# Side-chain replacements in a nanobody against a hemerythrin-like protein

The target is a hemerythrin-like domain-containing protein from Euryarchaeota, and the sequence used may be one domain of it. The binding site combines a largely hydrophobic surface, formed by several helices, with the loop at the amino terminus.

Target sequence: MAFIIWDDLYATGIESIDNQHKHLISLLNRMFEALLQKKGKDELKYVIDEMTKYAGYHFTTEETLMKKADFSGLIQHHRYHEDFAEKVKDFSEKYDLQDEALTAEVTIFLTNWINEHLSMIDQQYVPAMKKAGIS

The binder is a nanobody of 119 residues, with three variable loops, CDR1 to CDR3, set on a framework.

Starting sequence: QVQLVESGGGMVQPGGSLRLSCAASGFTFSDYLMSWVRRAPGKGPEWVSYIFQDGDIILYADSVKGRFTISRDNAKNTLYLQMNSLKPEDTALYYCARYEEGRILLPYWGQGTQVTVSS

Modelled complex:
């Protein structure tokens, strides 16, 4: 059973961004599933590694398109991306220390990130990207 | 009709404690993952805790871990949040939220109960 299903409320209408957002949602579903099955350690490493990769390629994709669209909120949006990257680095360090609470921390962090960023903050650049012909 | 009614909010000084309650009706309470969500002034919603159907699995946000305790009484259809060592940044409208299948990020929630932490 999926804990989160893709919803049009998350959609930006930009295929590359929406596909990358779907990957992040899939990681949250893996974390909830792992909690239910008490298999957190194996899934935790995979998810943290994927979040690290995500911070690299996804923020580059979004910020490149925001620059192309001349989106006025780019500087503040970049700060949200820096906060994510810093948190993921913290998760990686805690994983190496074998912190037993980390599975729950990652799960609720992703929950709050997806709810705020995908449904609200990322929607702010959509009009500028549409005006610039980006899809 | 699904109803979630939060209570137990109020004004407290920093370091104080409050216990929030959420009375649930109109659905089989024990079948649902439940959560507490807060909305601070000028901010979007923040999920502070989840509790799974039988209470075995509990999640806390870093900002409340060690200070807040979520619990549920499935026989009484009631969700609780014990809040200790309260800080001014805990000031918010607190909502009891029910997990909606496939929409864990878009829950059904009640009217909220105000918690204000100030000197």
């Amino acid at each position: 059973m999926a804990f989160i299903i893709w919803d049009d409320l998350y959609a930006t209408g930009i295929e590359s961004i929406d596909n990358q957002h779907k990957h992040l949602i899939s990681l949250l579903n893996r974390m909830f599933e792992a909690l239910l099955q008490k298999k957190g350690k194996d899934e935790l490493k995979y998810v943290i590694d994927e979040m690290t990769k995500y911070a690299g390629y996804h923020f580059t994709t979004e910020e490149t398109l925001m620059k192309k669209a001349d989106f006025s909120g780019l500087i503040q949006h970049h700060r949200y991306h820096e906060d994510f990257a810093e948190k993921v680095k913290d998760f990686s360090e805690k994983y190496d220390l074998q912190d037993e609470a980390l599975t729950a921390e990652v799960t609720i962090f992703l929950t709050n990130w997806i709810n705020e960023h995908l449904s609200m903050i990322d929607q702010q650049y959509v009009p500028a990207m549409k005006k610039a012909g980006i899809s | 009709q699904v109803q979630l009614v939060e209570s137990g909010g109020g004004m407290v000084q920093p370091g104080g404690s409050l216990r929030l309650s959420c009375a649930a009706s109109g659905f089989t309470f024990s079948d649902y993952l439940m959560s507490w969500v807060r909305r601070a002034p000028g901010k979007g919603p923040e999920w502070v805790s989840y509790i799974f159907q039988d209470g075995d699995i509990i999640l806390y946000a870093d900002s409340v871990k060690g200070r807040f305790t979520i619990s549920r009484d499935n026989a009484k259809n009631t969700l609780y949040l014990q809040m200790n060592s309260l800080k001014p940044e805990d000031t918010a409208l607190y909502y009891c939220a029910r997990y909606e299948e496939g929409r864990i990020l878009l829950p059904y929630w009640g009217q909220g109960t105000q918690v204000t932490v100030s000197s």

Residues are numbered sequentially along each chain, not by an antibody convention. All structures and binding changes here are computed rather than measured.

## Leu59Asn

Binder Leu59, in CDR2, rests against target Leu35, Ala104 and Thr107. In the prediction, the Leu59Asn variant looks like a worse binder than the starting design. It cannot be placed reliably on the target, so its contacts are unknown. A polar amide is probably a poor substitute for leucine on this mostly nonpolar patch. Leu59 stays.

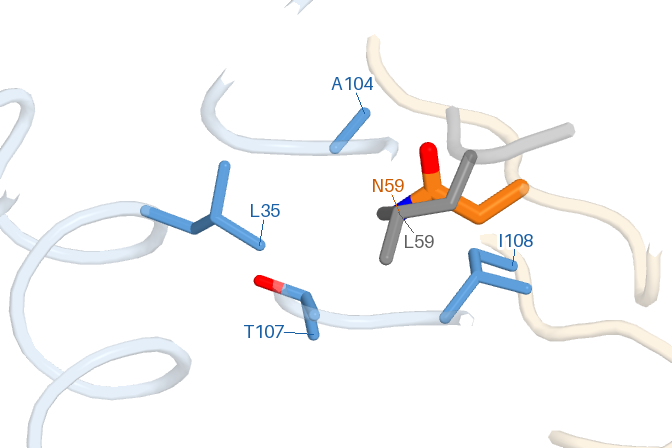
Binder Leu59Asn, with the old side chain in gray, the new one in orange, and target Leu35, Ala104, Thr107 and Ile108 in blue. Dashes in these pictures mark polar contacts in a single prediction; only those that persist from model to model count as bonds in the text.

## Tyr50Ser and Ile57Val

This design shortens two CDR2 side chains: Tyr50, which touches target Ile108 and Thr111, and Ile57, which touches target Leu35. It behaves in the model as a severely compromised binder, with no dependable binding geometry, and is dropped. Lost nonpolar surface is a likely cause, but the share of each replacement is unknown.

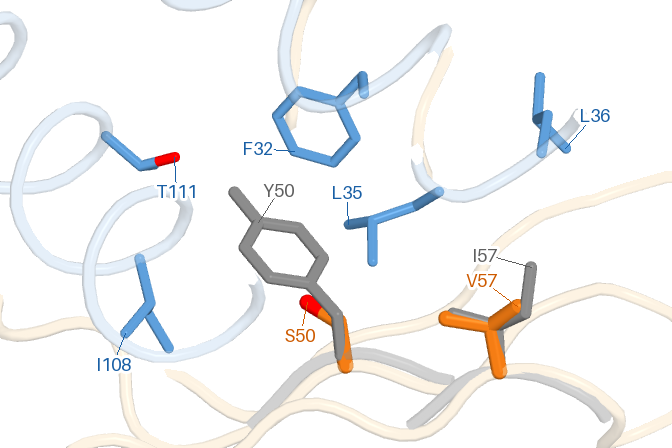
Tyr50Ser and Ile57Val laid onto the earlier design's pose, with target Phe32, Leu35, Leu36, Ile108 and Thr111.

## Phe52Tyr

This replacement adds a hydroxyl to a CDR2 ring that lies against target Phe32 and Leu36. The predicted outcome is no real change in binding. Tyr52 keeps the contact with Leu36 but loses Phe32, suggesting that a large side chain reaching Leu36 may be enough. With nothing gained, Phe52 stays.

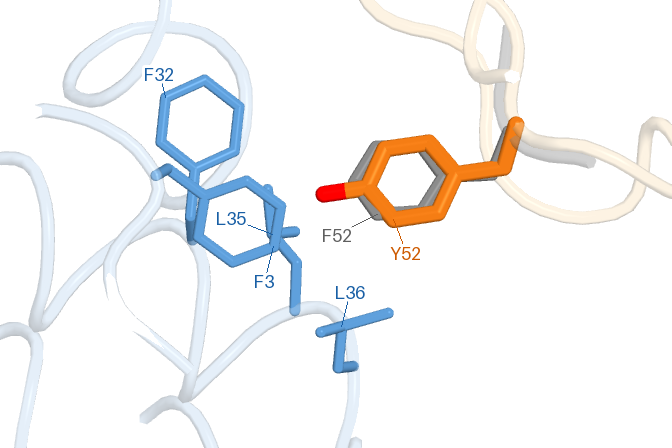
Phe52Tyr beside target Phe3, Phe32, Leu35 and Leu36.

## Arg103Gly

Binder Arg103, in CDR3, forms a salt bridge with target Asp7. As modelled, the Arg103Gly variant looks like a worse binder than the best design so far, and its placement is uncertain. Glycine cannot pair with the carboxylate and also makes a loop more flexible; either effect could contribute. Arginine is retained.

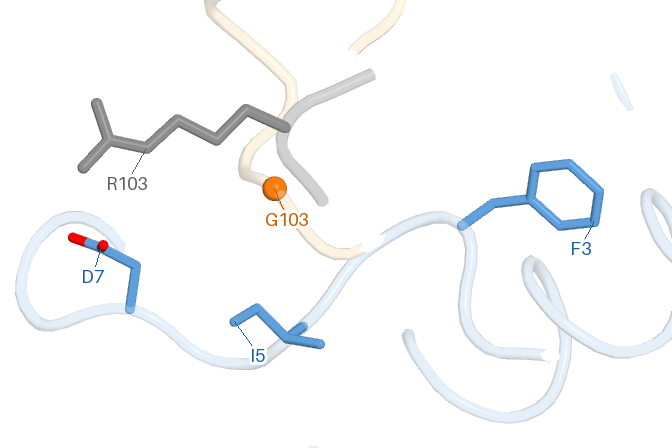
Arg103Gly beside target Phe3, Ile5 and Asp7.

## Leu59Trp and Ile104Phe

Two aliphatic residues become aromatic. Leu59 in CDR2 meets target Leu35, Ala104 and Thr107. Ile104 in CDR3 nestles against target Phe3, Ile4 and Phe32, and shares a main-chain hydrogen bond with Phe3. The variant is predicted to behave as a much poorer binder and is discarded. No trustworthy complex emerges. Either ring might crowd the interface, but this design cannot separate their effects.

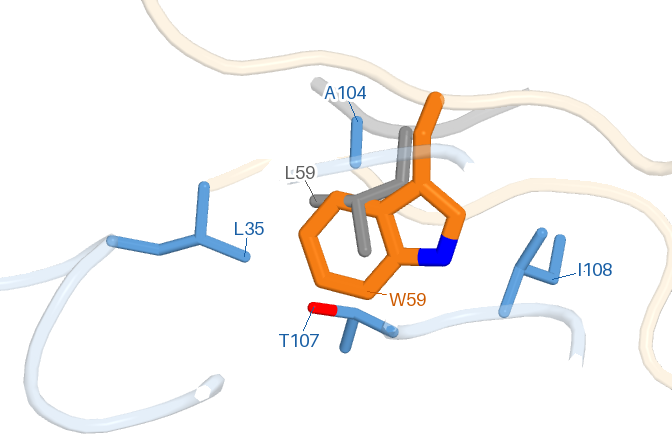
Leu59Trp beside target Leu35, Ala104, Thr107 and Ile108.

## Leu106Val

Binder Leu106, in CDR3, touches target Leu9. The computed outcome of shortening it to valine is no real change in binding. Val106 makes no persistent contact with the target, so the contact with Leu9 seems to contribute little. The replacement is not carried forward.

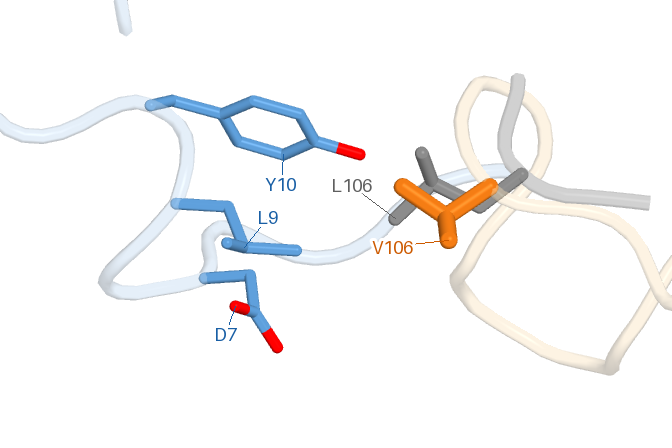
Leu106Val with target Asp7, Leu9 and Tyr10.

## Glu101Asp

Binder Glu101, in CDR3, lies against target Met1. Aspartate keeps its charge but has one methylene fewer. In the model, Glu101Asp looks like a worse binder than the best design so far, and its contacts cannot be assigned. Since the charge is unchanged, the loss may reflect shorter reach toward Met1 or an altered loop shape. Glu101 stays.

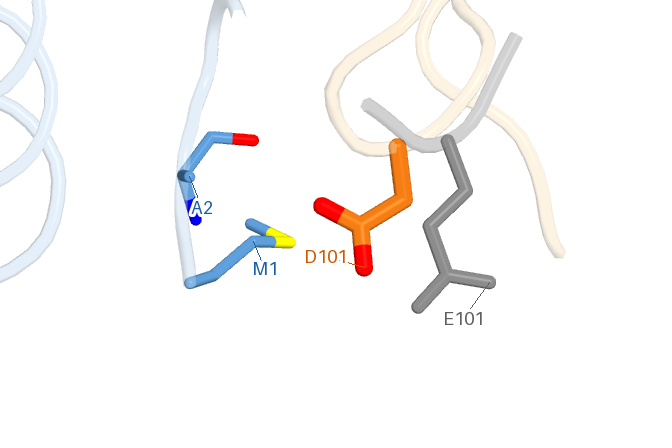
Glu101Asp beside target Met1 and Ala2.

## Phe52Gly

Glycine removes the whole CDR2 side chain that meets target Phe32 and Leu36. This variant behaves as a badly compromised binder in the prediction, finds no settled position on the target, and is rejected. Deleting the ring probably leaves a hydrophobic patch uncovered and may loosen the loop.

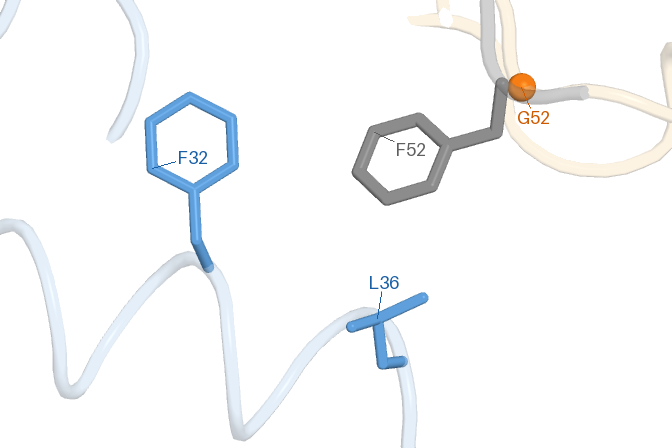
Phe52Gly laid onto the earlier design's pose, with target Phe32 and Leu36.

## Phe52Val and Leu105Met

Valine replaces the CDR2 ring next to target Phe32 and Leu36. Methionine replaces a CDR3 leucine seated among target Ile4, Tyr10, Thr111, Ile114 and Asn115. The predicted outcome is a large loss of binding, with no reliable structure for the complex. Valine may be too short, or flexible methionine may fill the leucine's place poorly. Neither can be blamed alone, and neither is kept.

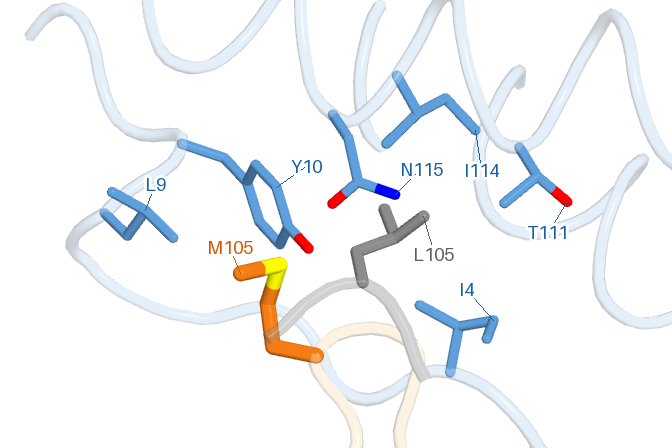
Leu105Met among target Ile4, Leu9, Tyr10, Thr111, Ile114 and Asn115.

## Leu59Trp

Tryptophan is now the only replacement, at the CDR2 position facing target Leu35, Ala104 and Thr107. As computed, the variant looks like a far worse binder than the best design so far and is dropped. Its placement is unresolved, but the indole is plausibly too bulky to fit against the helices. This replacement could account for the earlier paired loss, which leaves the effect of Ile104Phe unknown.

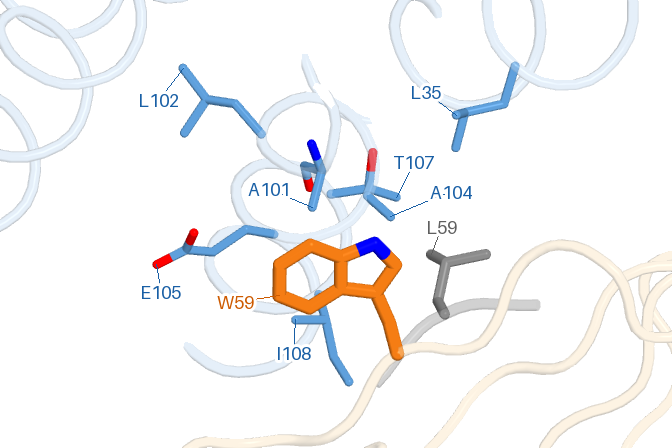
Leu59Trp with target Leu35, Ala101, Leu102, Ala104, Glu105, Thr107 and Ile108.

## Phe52Met

A flexible thioether chain replaces the CDR2 ring that contacts target Phe32 and Leu36. The variant behaves in the model as a binder equivalent to the best design so far. Met52 touches only Leu36. Elsewhere, binder Ile104 loses its main-chain hydrogen bond to target Phe3, and binder Leu105 loses contact with target Ile4. Hydrophobic bulk appears to matter more than aromaticity at position 52. Phe52 remains.

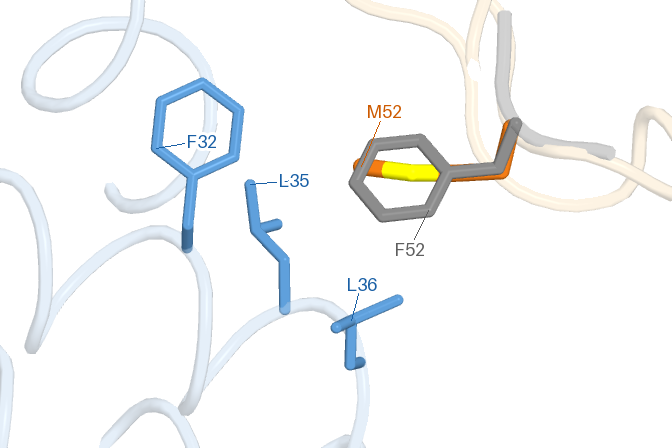
Phe52Met beside target Phe32, Leu35 and Leu36.

## Tyr50Leu

Binder Tyr50, in CDR2, leans on target Ile108 and Thr111. The expected outcome of replacing it with leucine is a loss of binding. The new contacts cannot be established, but hydrophobicity alone seems insufficient here, and shape probably matters too. The starting sequence remains the best design so far.

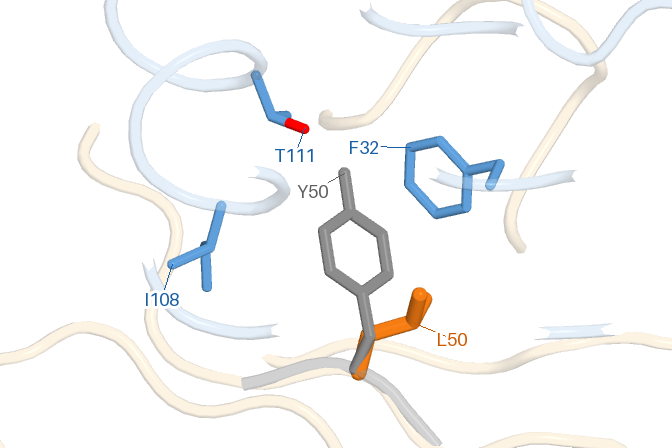
Tyr50Leu laid onto the earlier design's pose, with target Phe32, Ile108 and Thr111.

## Leu33Ile

Binder Leu33, in CDR1, only grazes target Phe32. In the prediction, the Leu33Ile variant looks like a better binder, and it becomes the best design so far. Ile33 has no lasting target contact in this design. The backbone of framework Pro45 gains a hydrogen bond to target Asn115, while binder Tyr50 loses contact with target Ile108. Local contacts do not explain the gain; moving the branch closer to the backbone may subtly reseat the nanobody.

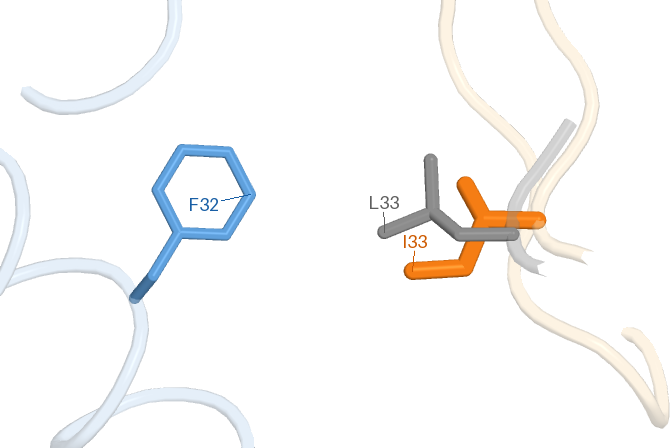
Leu33Ile with target Phe32.

## Tyr50Leu and Gly102Ile

With Ile33 in place, Tyr50 in CDR2 touches target Thr111, and Gly102 in CDR3 forms main-chain hydrogen bonds with target Phe3 and Ile5. The variant replacing both is predicted to behave as a greatly weakened binder, lacks a credible bound arrangement, and is set aside. A branched side chain at 102 could obstruct the backbone pairing. However, Tyr50Leu is already unfavorable in the starting sequence, so the cost of Gly102Ile is not isolated.

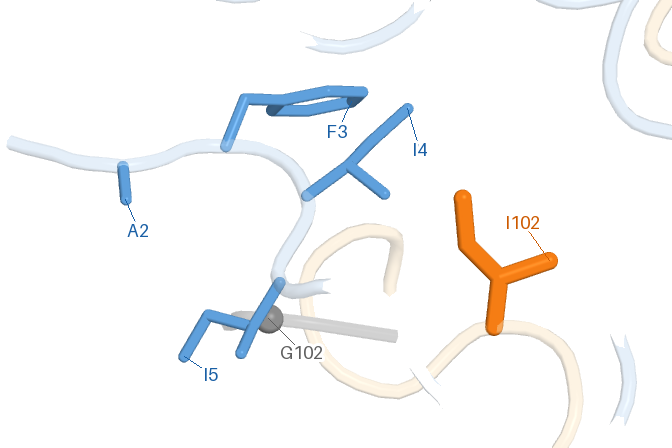
Gly102Ile laid onto the earlier design's pose, with target Ala2, Phe3, Ile4 and Ile5.

## Tyr99Glu

An acidic side chain replaces a CDR3 ring that rests on target Phe3. The modelled outcome is a gain in binding, and Glu99 is carried forward with Ile33. Glu99 itself holds no stable contact with the target. However, binder Tyr50 regains target Ile108, and binder Arg103 recovers the salt bridge to target Asp7 seen in the starting design. The benefit may be indirect, with the loops settling differently once the ring is gone.

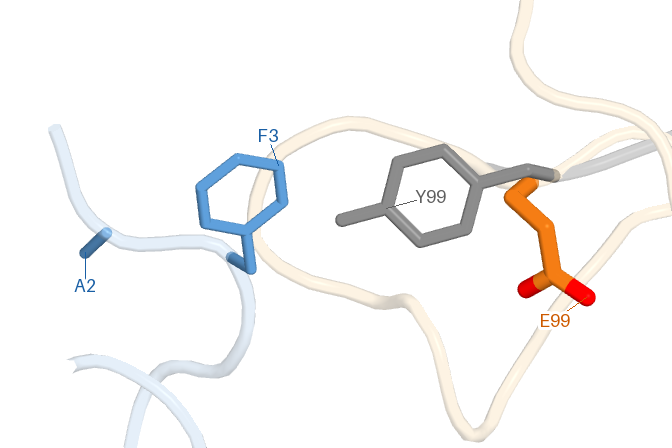
Tyr99Glu with target Ala2 and Phe3.

## Tyr50Ile and Asp54Glu

Both replacements lie in CDR2. Tyr50 now touches target Phe32, Ile108 and Thr111, whereas Asp54 has no regular partner on the target. As computed, the variant looks like a better binder than the best design so far, and both replacements are kept.

Ile50 contacts only Ile108, and Glu54 still has no partner, so the contacts do not explain the gain. Isoleucine, branched at its beta carbon, may fit where leucine does not. However, Tyr50Leu belongs to earlier sequence backgrounds, and a contribution from Glu54 cannot be excluded.

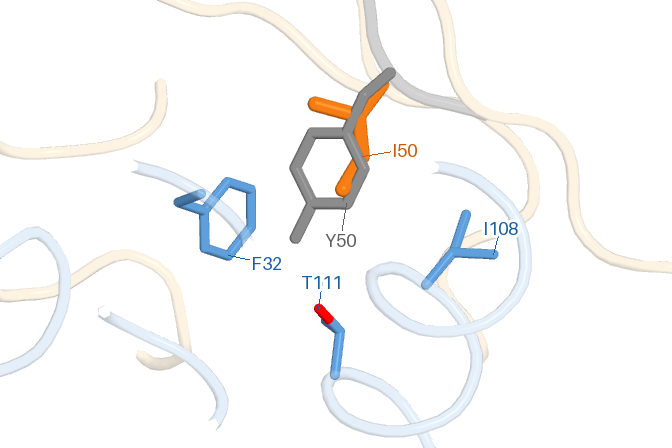
Tyr50Ile beside target Phe32, Ile108 and Thr111.

## Leu59Gln

Binder Leu59, in CDR2, now sits against target Leu35, Ala104, Thr107 and Ile108. Variant Leu59Gln behaves in the model as a severely compromised binder and is rejected. Gln59 reaches the same residues, which points to chemistry as the cause. Burying an amide strips away its water, and this largely nonpolar patch probably offers little hydrogen bonding in return.

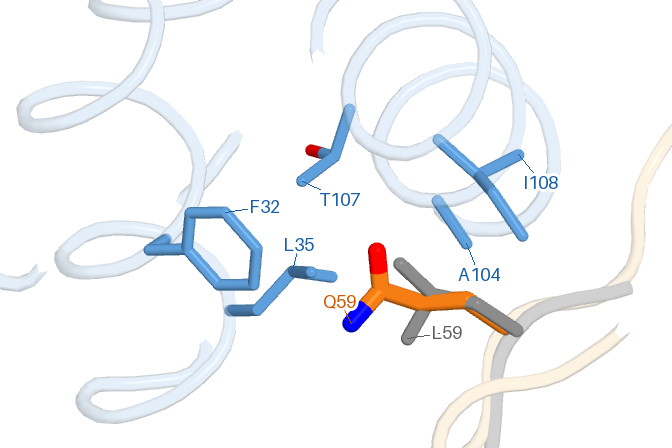
Leu59Gln with target Phe32, Leu35, Ala104, Thr107 and Ile108.

## Leu33Ile, Tyr50Ile, Asp54Glu and Tyr99Glu together

The best design overall carries these four replacements. It is predicted to bind far better than the starting design, and its interface is modelled with confidence. In this complex, binder Ile33 touches target Phe3.

Final sequence: QVQLVESGGGMVQPGGSLRLSCAASGFTFSDYIMSWVRRAPGKGPEWVSIIFQEGDIILYADSVKGRFTISRDNAKNTLYLQMNSLKPEDTALYYCAREEEGRILLPYWGQGTQVTVSS

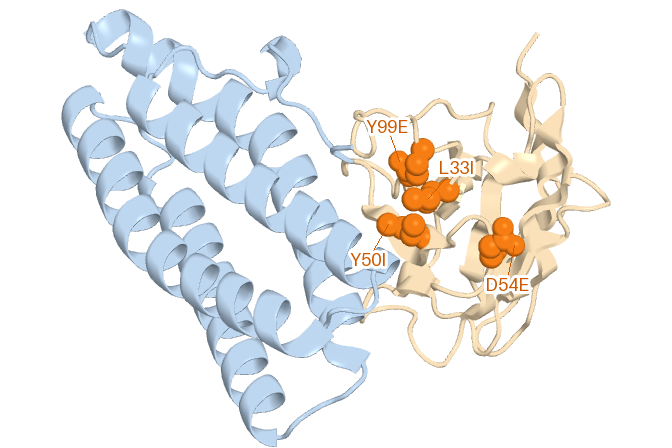
The final complex, with the target in pale blue, the binder in pale orange, and the side chains that differ from the start as orange spheres.

## What this target wants from a binder

Against the target's helices, the predictions favor nonpolar CDR2 side chains of suitable size and shape. Position 59 prefers leucine to either amide and to tryptophan. Position 52 needs enough bulk to reach target Leu36, which phenylalanine, tyrosine and methionine all supply. Binder Ile57 covers target Leu35, and Ile50, favored together with Glu54, meets target Ile108.

Along the target's amino terminus, the favored CDR3 pairs its backbone with the target's through Gly102, Arg103 and Ile104. It offers a full-length glutamate at 101 to target Met1 and arginine at 103 to target Asp7, while Ile104 and Leu105 supply hydrophobic packing. Position 106 tolerates the smaller valine.

The framework also takes part, although no replacement tests it. Binder Trp47 lies on target Ile108, Thr111 and Asn115, and binder Asp62 and Lys65 form salt bridges with target Lys87 and Glu105, respectively.

The predictions argue against amides or a bulky ring at binder position 59, glycine at 52 or 103, aspartate at 101 and leucine at 50. They favor preserving the hydrophobic center and the backbone pairing, with Ile33 and Glu99 at the margins, where they appear to help indirectly.